The starting design is a nanobody of 118 residues, directed at a CarboxypepD_reg-like domain-containing protein from Chitinophagaceae.

Target sequence: MFNSIVLPLTICYTTMILAYQDISRYLPVEVQGTVLDAQSRKPVEGLHVFTAKGEEEGFTDAKGQFHFTSWQQLPLQVTVQQPDGKTKQVKVAATPIRLTILFP

Starting design: EVQLVESGGGLVQPGGSLRLSCTASGMDFTYSVMGWYRQAPGNQRELAATIVNEDDIGYADSVKGRFTISRDKNTVYLQMNSLKPEDTAVYYCHLLDLNDPDDIKDYWGQGTQVTVSS

Predicted starting complex, target first:
Amino acid sequence: MFNSIVLPLTICYTTMILAYQDISRYLPVEVQGTVLDAQSRKPVEGLHVFTAKGEEEGFTDAKGQFHFTSWQQLPLQVTVQQPDGKTKQVKVAATPIRLTILFP
Amino acid sequence: EVQLVESGGGLVQPGGSLRLSCTASGMDFTYSVMGWYRQAPGNQRELAATIVNEDDIGYADSVKGRFTISRDKNTVYLQMNSLKPEDTAVYYCHLLDLNDPDDIKDYWGQGTQVTVSS
């Protein structure tokens, strides 16, 4: 049988662990990766990559690389869009997020 | 040392099928692209098919609908159906190492001959 002092401290410790686990589900995640042309395998520059267009987004650089932060919970839907509007979507269920994408 | 070992080539009749396989070793395959290139005599080497995973696959127009690429970790497969004489070539396994995004490296297999002839 726990005494009165020990029992409250045990409950508080357990509550803090559970709250920490809940907060970690809402921490931001880094969304990064490389986009290559599906046929040439060369990096594709200038593609719009987003999980929330206008808010959580980036563009591929000369090495086909993108990097931005998302505040959404997993799983994430990552969209790659070229200037003509053609898109590809990739679902990501785990961190760390580092994608290798063949596009189109 | 990175090594790519190909198998599955051979002689087949037009309309026939072959399955190529390639197993890579000597590196971390977490961030890699695998694929198959082919080179017919007198021609430049060209991509036939490429894969990262089941959702990231590319095909040359000349093989779409006839070839299917698949991958299990460090092994890549090419199922070649409805083969034509123009598919006759040496098929090379290729691996693109993206583990260091600032130093992209590529590796080639020795090649396996595919001959489609009557």

Numbering runs sequentially along each chain, not by an antibody scheme. In the binder's CDR2, Val52 rests on target Thr100 and Leu102, and Asp56 forms a salt bridge with target Lys88. CDR1 and CDR3 meet target Arg98, while binder Val33, Leu47, Thr50 and His94 gather around target Arg41. All structures and binding outcomes here are computed, not measured.

## Candidate 1

Q: Binder Ile57 grazes target Leu102, and binder His94 hydrogen-bonds to target Arg41. Is a design with Ile57 to Lys and His94 to Gln predicted to at least match the start?

A: Yes, and to far surpass it, so this becomes the working design. Both positions keep their contacts. Binder Leu96, Leu98 and Pro101 gain packing on target Arg41, Thr34 and Arg98 respectively, while two CDR2 contacts lapse. CDR3 may sit better, but neither replacement can be credited alone.

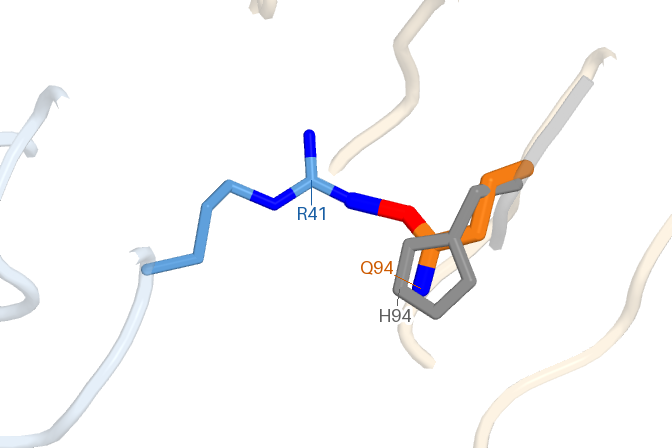
His94 to Gln beside target Arg41, with the old side chain gray, the new one orange and target residues blue. Here and below, any dashes link polar atoms that lie close in one sampled model; some don't hold up in repeat predictions, and the text doesn't count them.

## Candidate 2

Q: Binder Asp100 only brushes target Arg98. Is Asp100 to Leu expected to increase affinity?

A: No, a large decrease is expected. Leucine makes equally little contact, and binder Leu98 and Tyr59 lose contacts with target Thr34 and Gln39 respectively. Aspartate may shape the loop or complement the nearby positive charge.

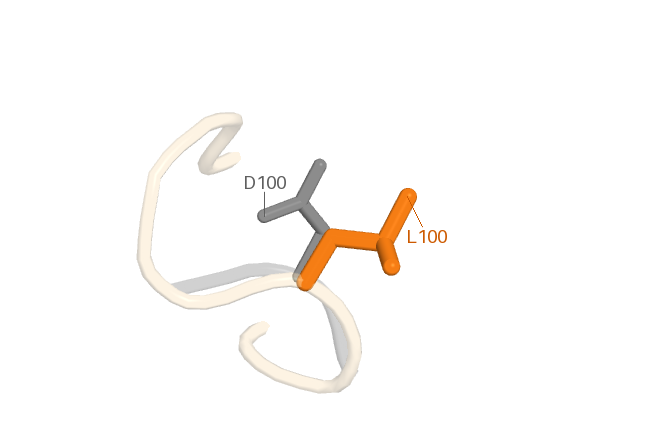
Asp100 to Leu, with no target residue near enough to draw.

## Candidate 3

Q: Binder Asp56 pairs with target Lys88, and binder Asp102 with target Lys63. Do Asp56 to Asn and Asp102 to Tyr improve the design?

A: It appears not; predicted binding worsens. Asn56 hydrogen-bonds to target Lys88 and nearby backbone, and Tyr102 lies against target Lys63 and Gln65. Both salt bridges disappear, a plausible cost that cannot be divided between them.

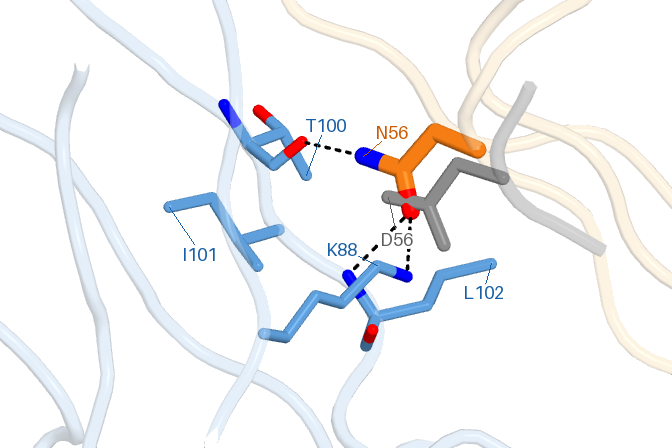
Asp56 to Asn with target Lys88, Thr100, Ile101 and Leu102.

## Candidate 4

Q: Besides its salt bridge, binder Asp56 touches target Leu102 and hydrogen-bonds to its backbone. Does Asp56 to Leu reduce predicted affinity?

A: Yes, it seems to fall sharply, and the binder can no longer be placed reliably. Leucine is similar in size but can make neither polar interaction, which probably explains the loss.

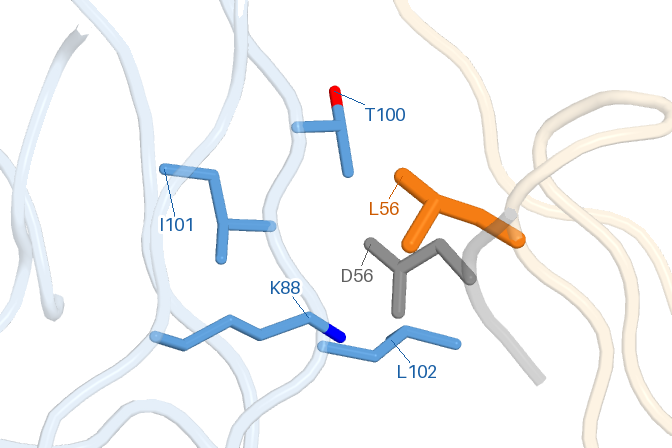
Asp56 to Leu with target Lys88, Thr100, Ile101 and Leu102.

## Candidate 5

Q: Binder Tyr31 leans on target Arg98, and binder Leu96 on target Arg41. With Tyr31 to Phe and Leu96 to Lys, is predicted binding at least as good?

A: No, it falls short. Both contacts persist and Lys96 also reaches target Leu36, but CDR3 loses contacts with target Thr34, Arg98 and Gln65. Lysine beside arginine may be unfavorable, though the missing hydroxyl could also matter.

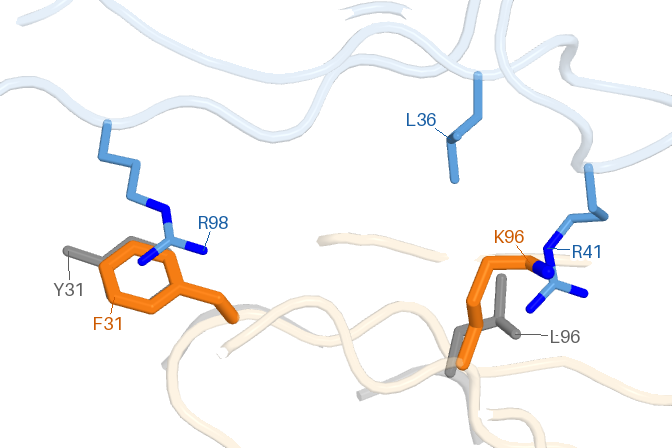
Leu96 to Lys and Tyr31 to Phe with target Leu36, Arg41 and Arg98.

## Candidate 6

Q: Binder Pro101 packs against target Arg98, and its backbone hydrogen-bonds to target Gln65. Should Pro101 to His raise predicted affinity?

A: No, a steep drop is expected. Histidine adds a hydrogen bond to target Arg98, but binder Leu98 leaves target Thr34 and binder Asp102 loses its bond to target Gln65. Proline's rigidity may hold the loop in shape.

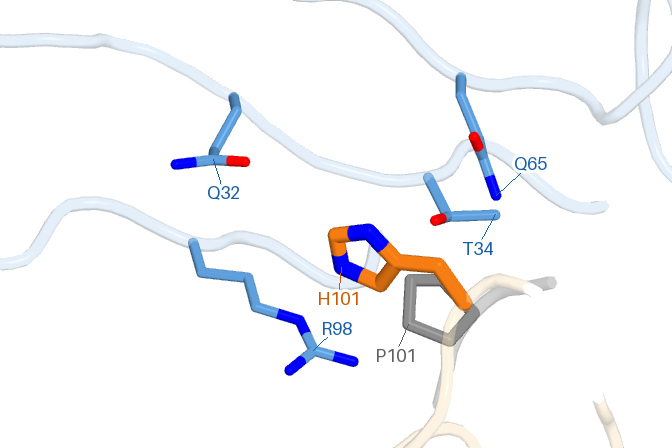
Pro101 to His with target Gln32, Thr34, Gln65 and Arg98.

## Candidate 7

Q: Binder Val52 sits on target Thr100 and Leu102. Is the design improved by Val52 to Ile?

A: Apparently not; modelled binding is much worse. Isoleucine keeps both contacts and adds target Ile101, so the contacts offer no explanation. The extra carbon may crowd a snug site.

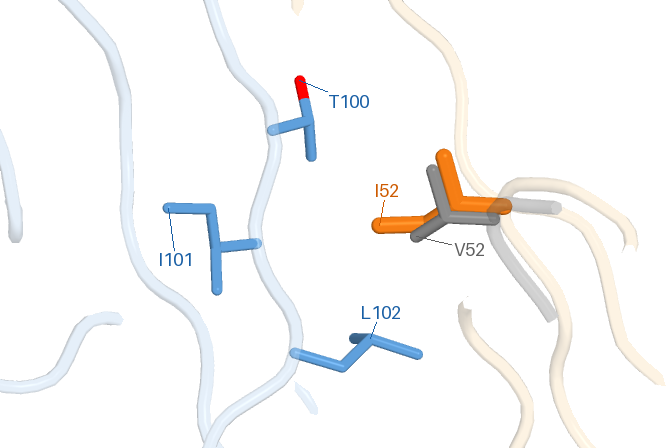
Val52 to Ile with target Thr100, Ile101 and Leu102.

## Candidate 8

Q: Binder Gly58 scarcely meets target Leu102. Does Gly58 to Tyr lower predicted affinity?

A: No, it seems to increase, and Tyr58 joins the working design. The ring covers target Ala38 and Gln39, which glycine does not reach. That probably outweighs the lost backbone hydrogen bond from binder Tyr59 to target Gln39.

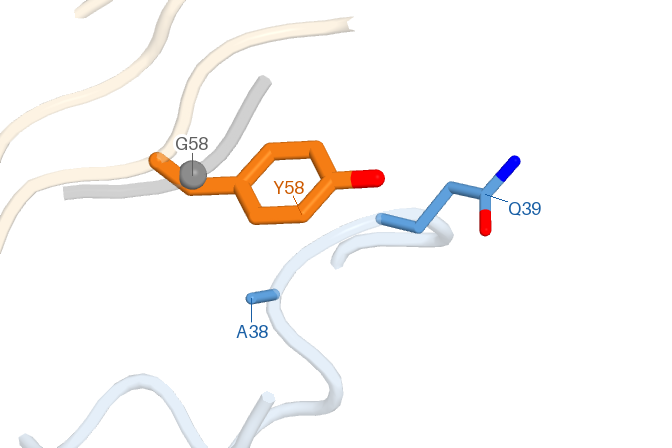
Gly58 to Tyr with target Ala38 and Gln39.

## Candidate 9

Q: Binder Gln94 hydrogen-bonds to target Arg41. Does Gln94 to Trp hold the working design's predicted standard?

A: No, it falls far short. Tryptophan lies against the arginine without that bond, and binder Leu96, Leu98 and Pro101 each lose a packing contact. The bulky ring probably displaces CDR3.

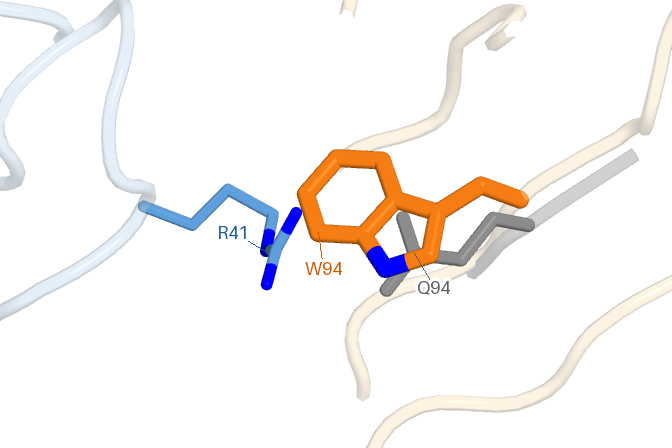
Gln94 to Trp with target Arg41.

## Candidate 10

Q: Binder Asn99 makes a backbone hydrogen bond with target Arg98. Is Asn99 to Glu expected to strengthen binding?

A: No, essentially no change is expected, and Asn99 stays. Glutamate keeps the bond and forms no salt bridge. A backbone contact plausibly depends little on the side chain.

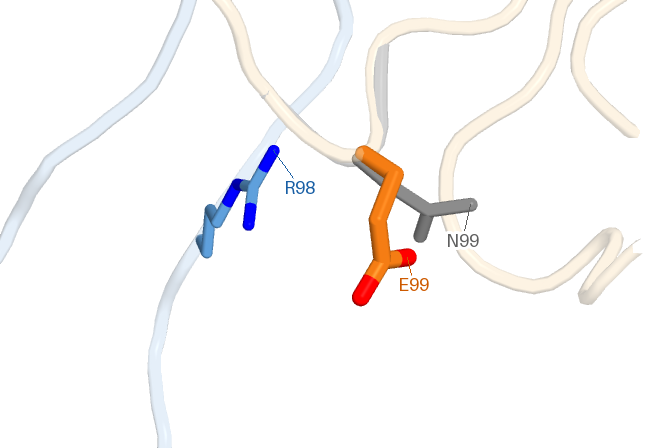
Asn99 to Glu with target Arg98.

## Candidate 11

Q: Binder Tyr58 covers target Ala38 and Gln39, while binder Asp102 bonds to target Lys63 and Gln65. Do Tyr58 to Trp and Asp102 to Gln make a better binder?

A: It appears not; predicted binding is about level, and neither is kept. Trp58 covers the same residues, and Gln102 hydrogen-bonds to both former partners. The salt bridge may be dispensable, unless the replacements offset each other.

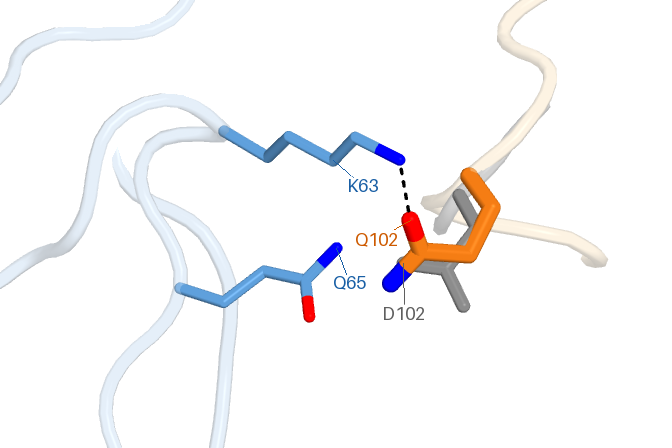
Asp102 to Gln with target Lys63 and Gln65.

## Candidate 12

Q: Binder Asp56 engages target Lys88 and Leu102, and binder Leu96 touches target Arg41. Do Asp56 to Glu and Leu96 to Ile reduce predicted affinity?

A: Yes, it seems to decrease. Glu56 keeps the polar bonds but stops packing on target Leu102. Ile96 still touches target Arg41, but binder Tyr37 loses its hydrogen bond there, and CDR3 loses some packing. Shape probably matters at one or both positions.

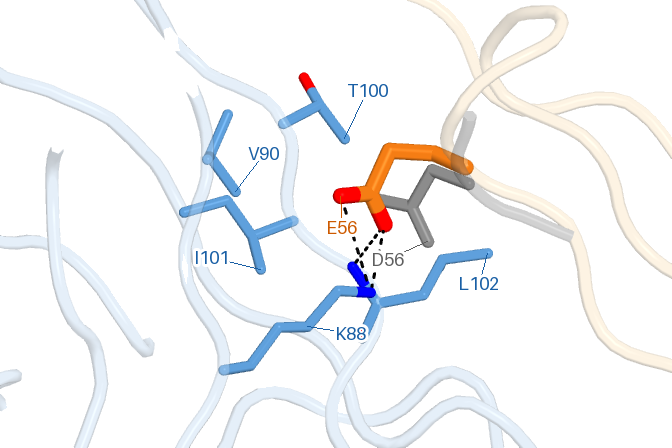
Asp56 to Glu with target Lys88, Val90, Thr100, Ile101 and Leu102.

## Candidate 13

Q: Binder Tyr58 rests on target Ala38 and Gln39. Does Tyr58 to Arg at least equal the working design in predicted binding?

A: No, it trails by a wide margin. Arginine keeps only the alanine contact, and CDR3 loses packing on target Thr34 and Arg98. Positive charge may suit this already basic face poorly.

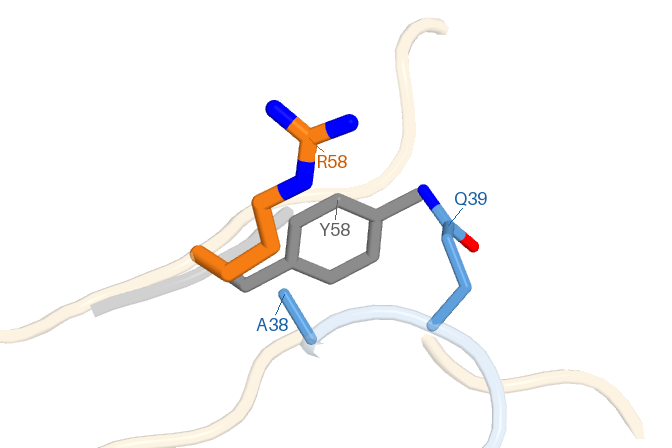
Tyr58 to Arg with target Ala38 and Gln39.

## Candidate 14

Q: Binder Asp56 holds target Lys88 and Leu102, and binder Tyr58 meets target Ala38 and Gln39. Are Asp56 to Leu and Tyr58 to Phe expected to increase affinity?

A: No, a large decrease is expected, and no dependable binding arrangement emerges. Leu56 does this by itself in candidate 4, so little can be learned about Phe58.

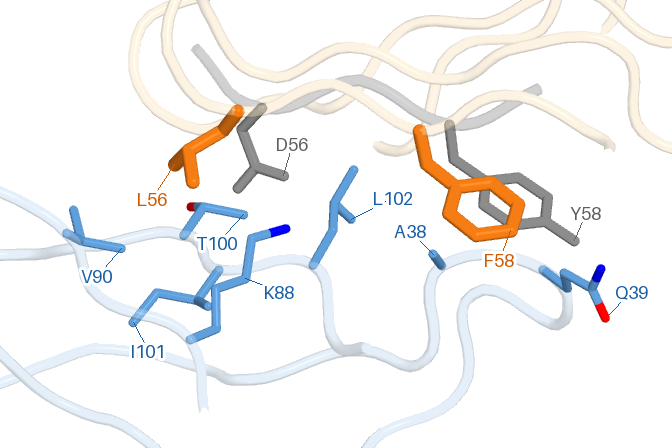
Asp56 to Leu and Tyr58 to Phe with target residues including Ala38, Gln39, Lys88 and Leu102.

## Candidate 15

Q: Binder Leu96 lies against target Arg41. Does Leu96 to Phe improve the design?

A: It appears not; predicted binding worsens greatly. Phenylalanine adds target Leu36, but binder Leu98 and Pro101 lose contacts, as they do alongside Lys96 and Ile96. Leucine's shape seems to let the loop settle.

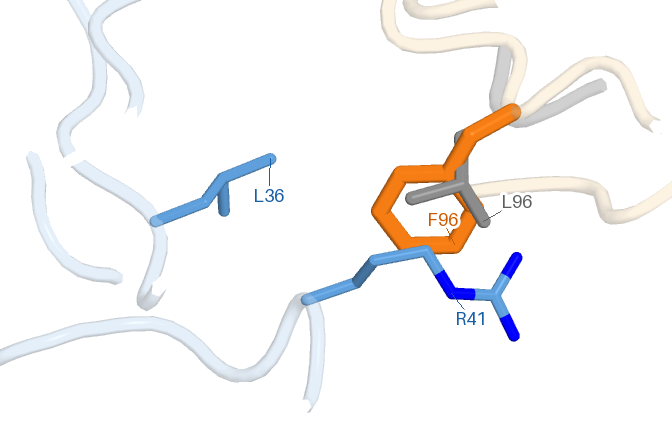
Leu96 to Phe with target Leu36 and Arg41.

## Candidate 16

Q: Binder Tyr31 presses on target Arg98, and binder Ile51 skims target Leu102. Do Tyr31 to Gly and Ile51 to Thr weaken predicted binding?

A: Yes, it seems to weaken greatly. Gly31 gains a backbone bond to target Thr100, but binder Leu98 and Asn99 lose theirs to target Arg98. The ring may hold that arginine in place, although Thr51, still hardly in contact, could contribute.

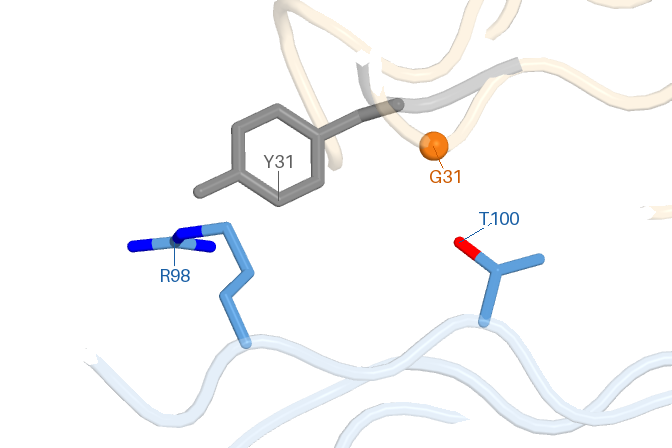
Tyr31 to Gly with target Arg98 and Thr100.

## Candidate 17

Q: Binder Tyr58 spans target Ala38 and Gln39. Is Tyr58 to Asp predicted to bind at least as well?

A: Yes, it roughly matches, though Tyr58 stays. Aspartate touches target Ala38 and hydrogen-bonds to target Gln39, and binder Tyr59 regains its backbone bond there. Polar contacts can apparently stand in for the ring.

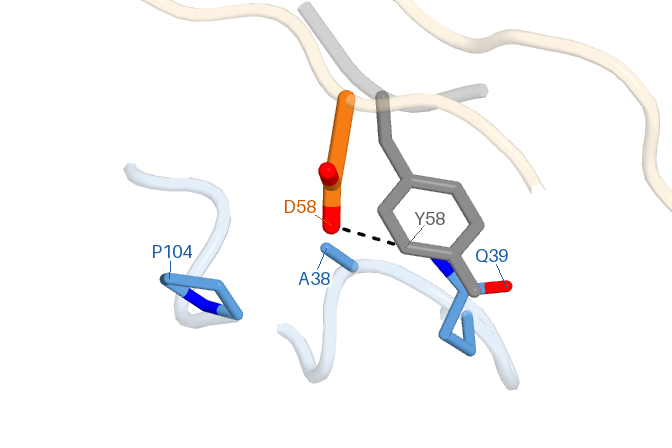
Tyr58 to Asp with target Ala38, Gln39 and Pro104.

## Candidate 18

Q: Binder Ile51 makes marginal contact with target Leu102, and binder Asp102 bonds to target Lys63 and Gln65. Should Ile51 to Trp and Asp102 to Asn increase predicted affinity?

A: No, a large decrease is expected. Trp51 finds no lasting partner, Asn102 keeps only target Gln65, and binder Asp56 and Tyr58 lose contacts. Tryptophan may distort CDR2, but losing the lysine contact could also count.

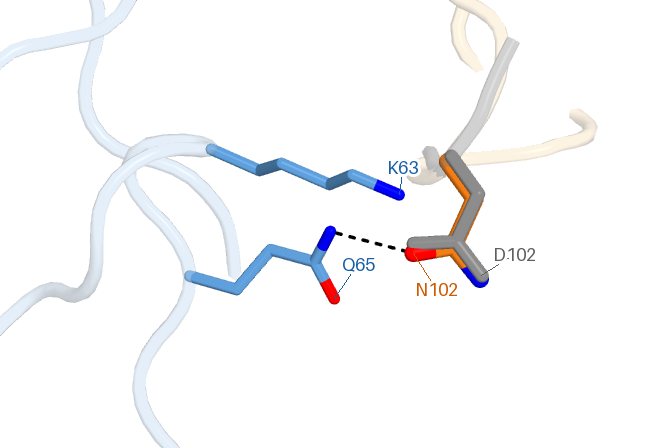
Asp102 to Asn with target Lys63 and Gln65.

## The final design and the target's preferences

The best design is candidate 8, which carries Ile57 to Lys, Gly58 to Tyr and His94 to Gln. It is predicted to bind far better than the start, with a confidently modelled interface.

Final design: EVQLVESGGGLVQPGGSLRLSCTASGMDFTYSVMGWYRQAPGNQRELAATIVNEDDKYYADSVKGRFTISRDKNTVYLQMNSLKPEDTAVYYCQLLDLNDPDDIKDYWGQGTQVTVSS

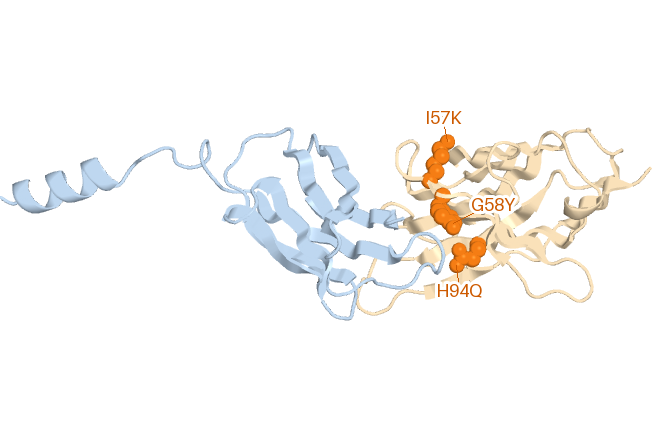
The final complex, target pale blue and binder pale orange, with side chains that differ from the start as orange spheres.

In CDR2, the predictions favor Asp56 against target Lys88 and the backbone of target Leu102, with compact Val52 beside it. Binder position 58 does best engaging both target Ala38 and Gln39, through an aromatic ring or aspartate.

Around target Arg41, they favor hydrogen bonds from binder Tyr37, Thr50 and Gln94, with packing from Leu96. Around target Arg98, they favor binder Tyr31 and a CDR3 that retains Leu98, Asp100 and Pro101. Binder position 99 tolerates glutamate, and position 102 seems to want a polar side chain reaching both target Lys63 and Gln65.

The predictions argue against leucine at binder positions 56 and 100, arginine at 58, and extra bulk at 52, 94 or 96. An added contact is often a poor trade when CDR3 loses its existing ones.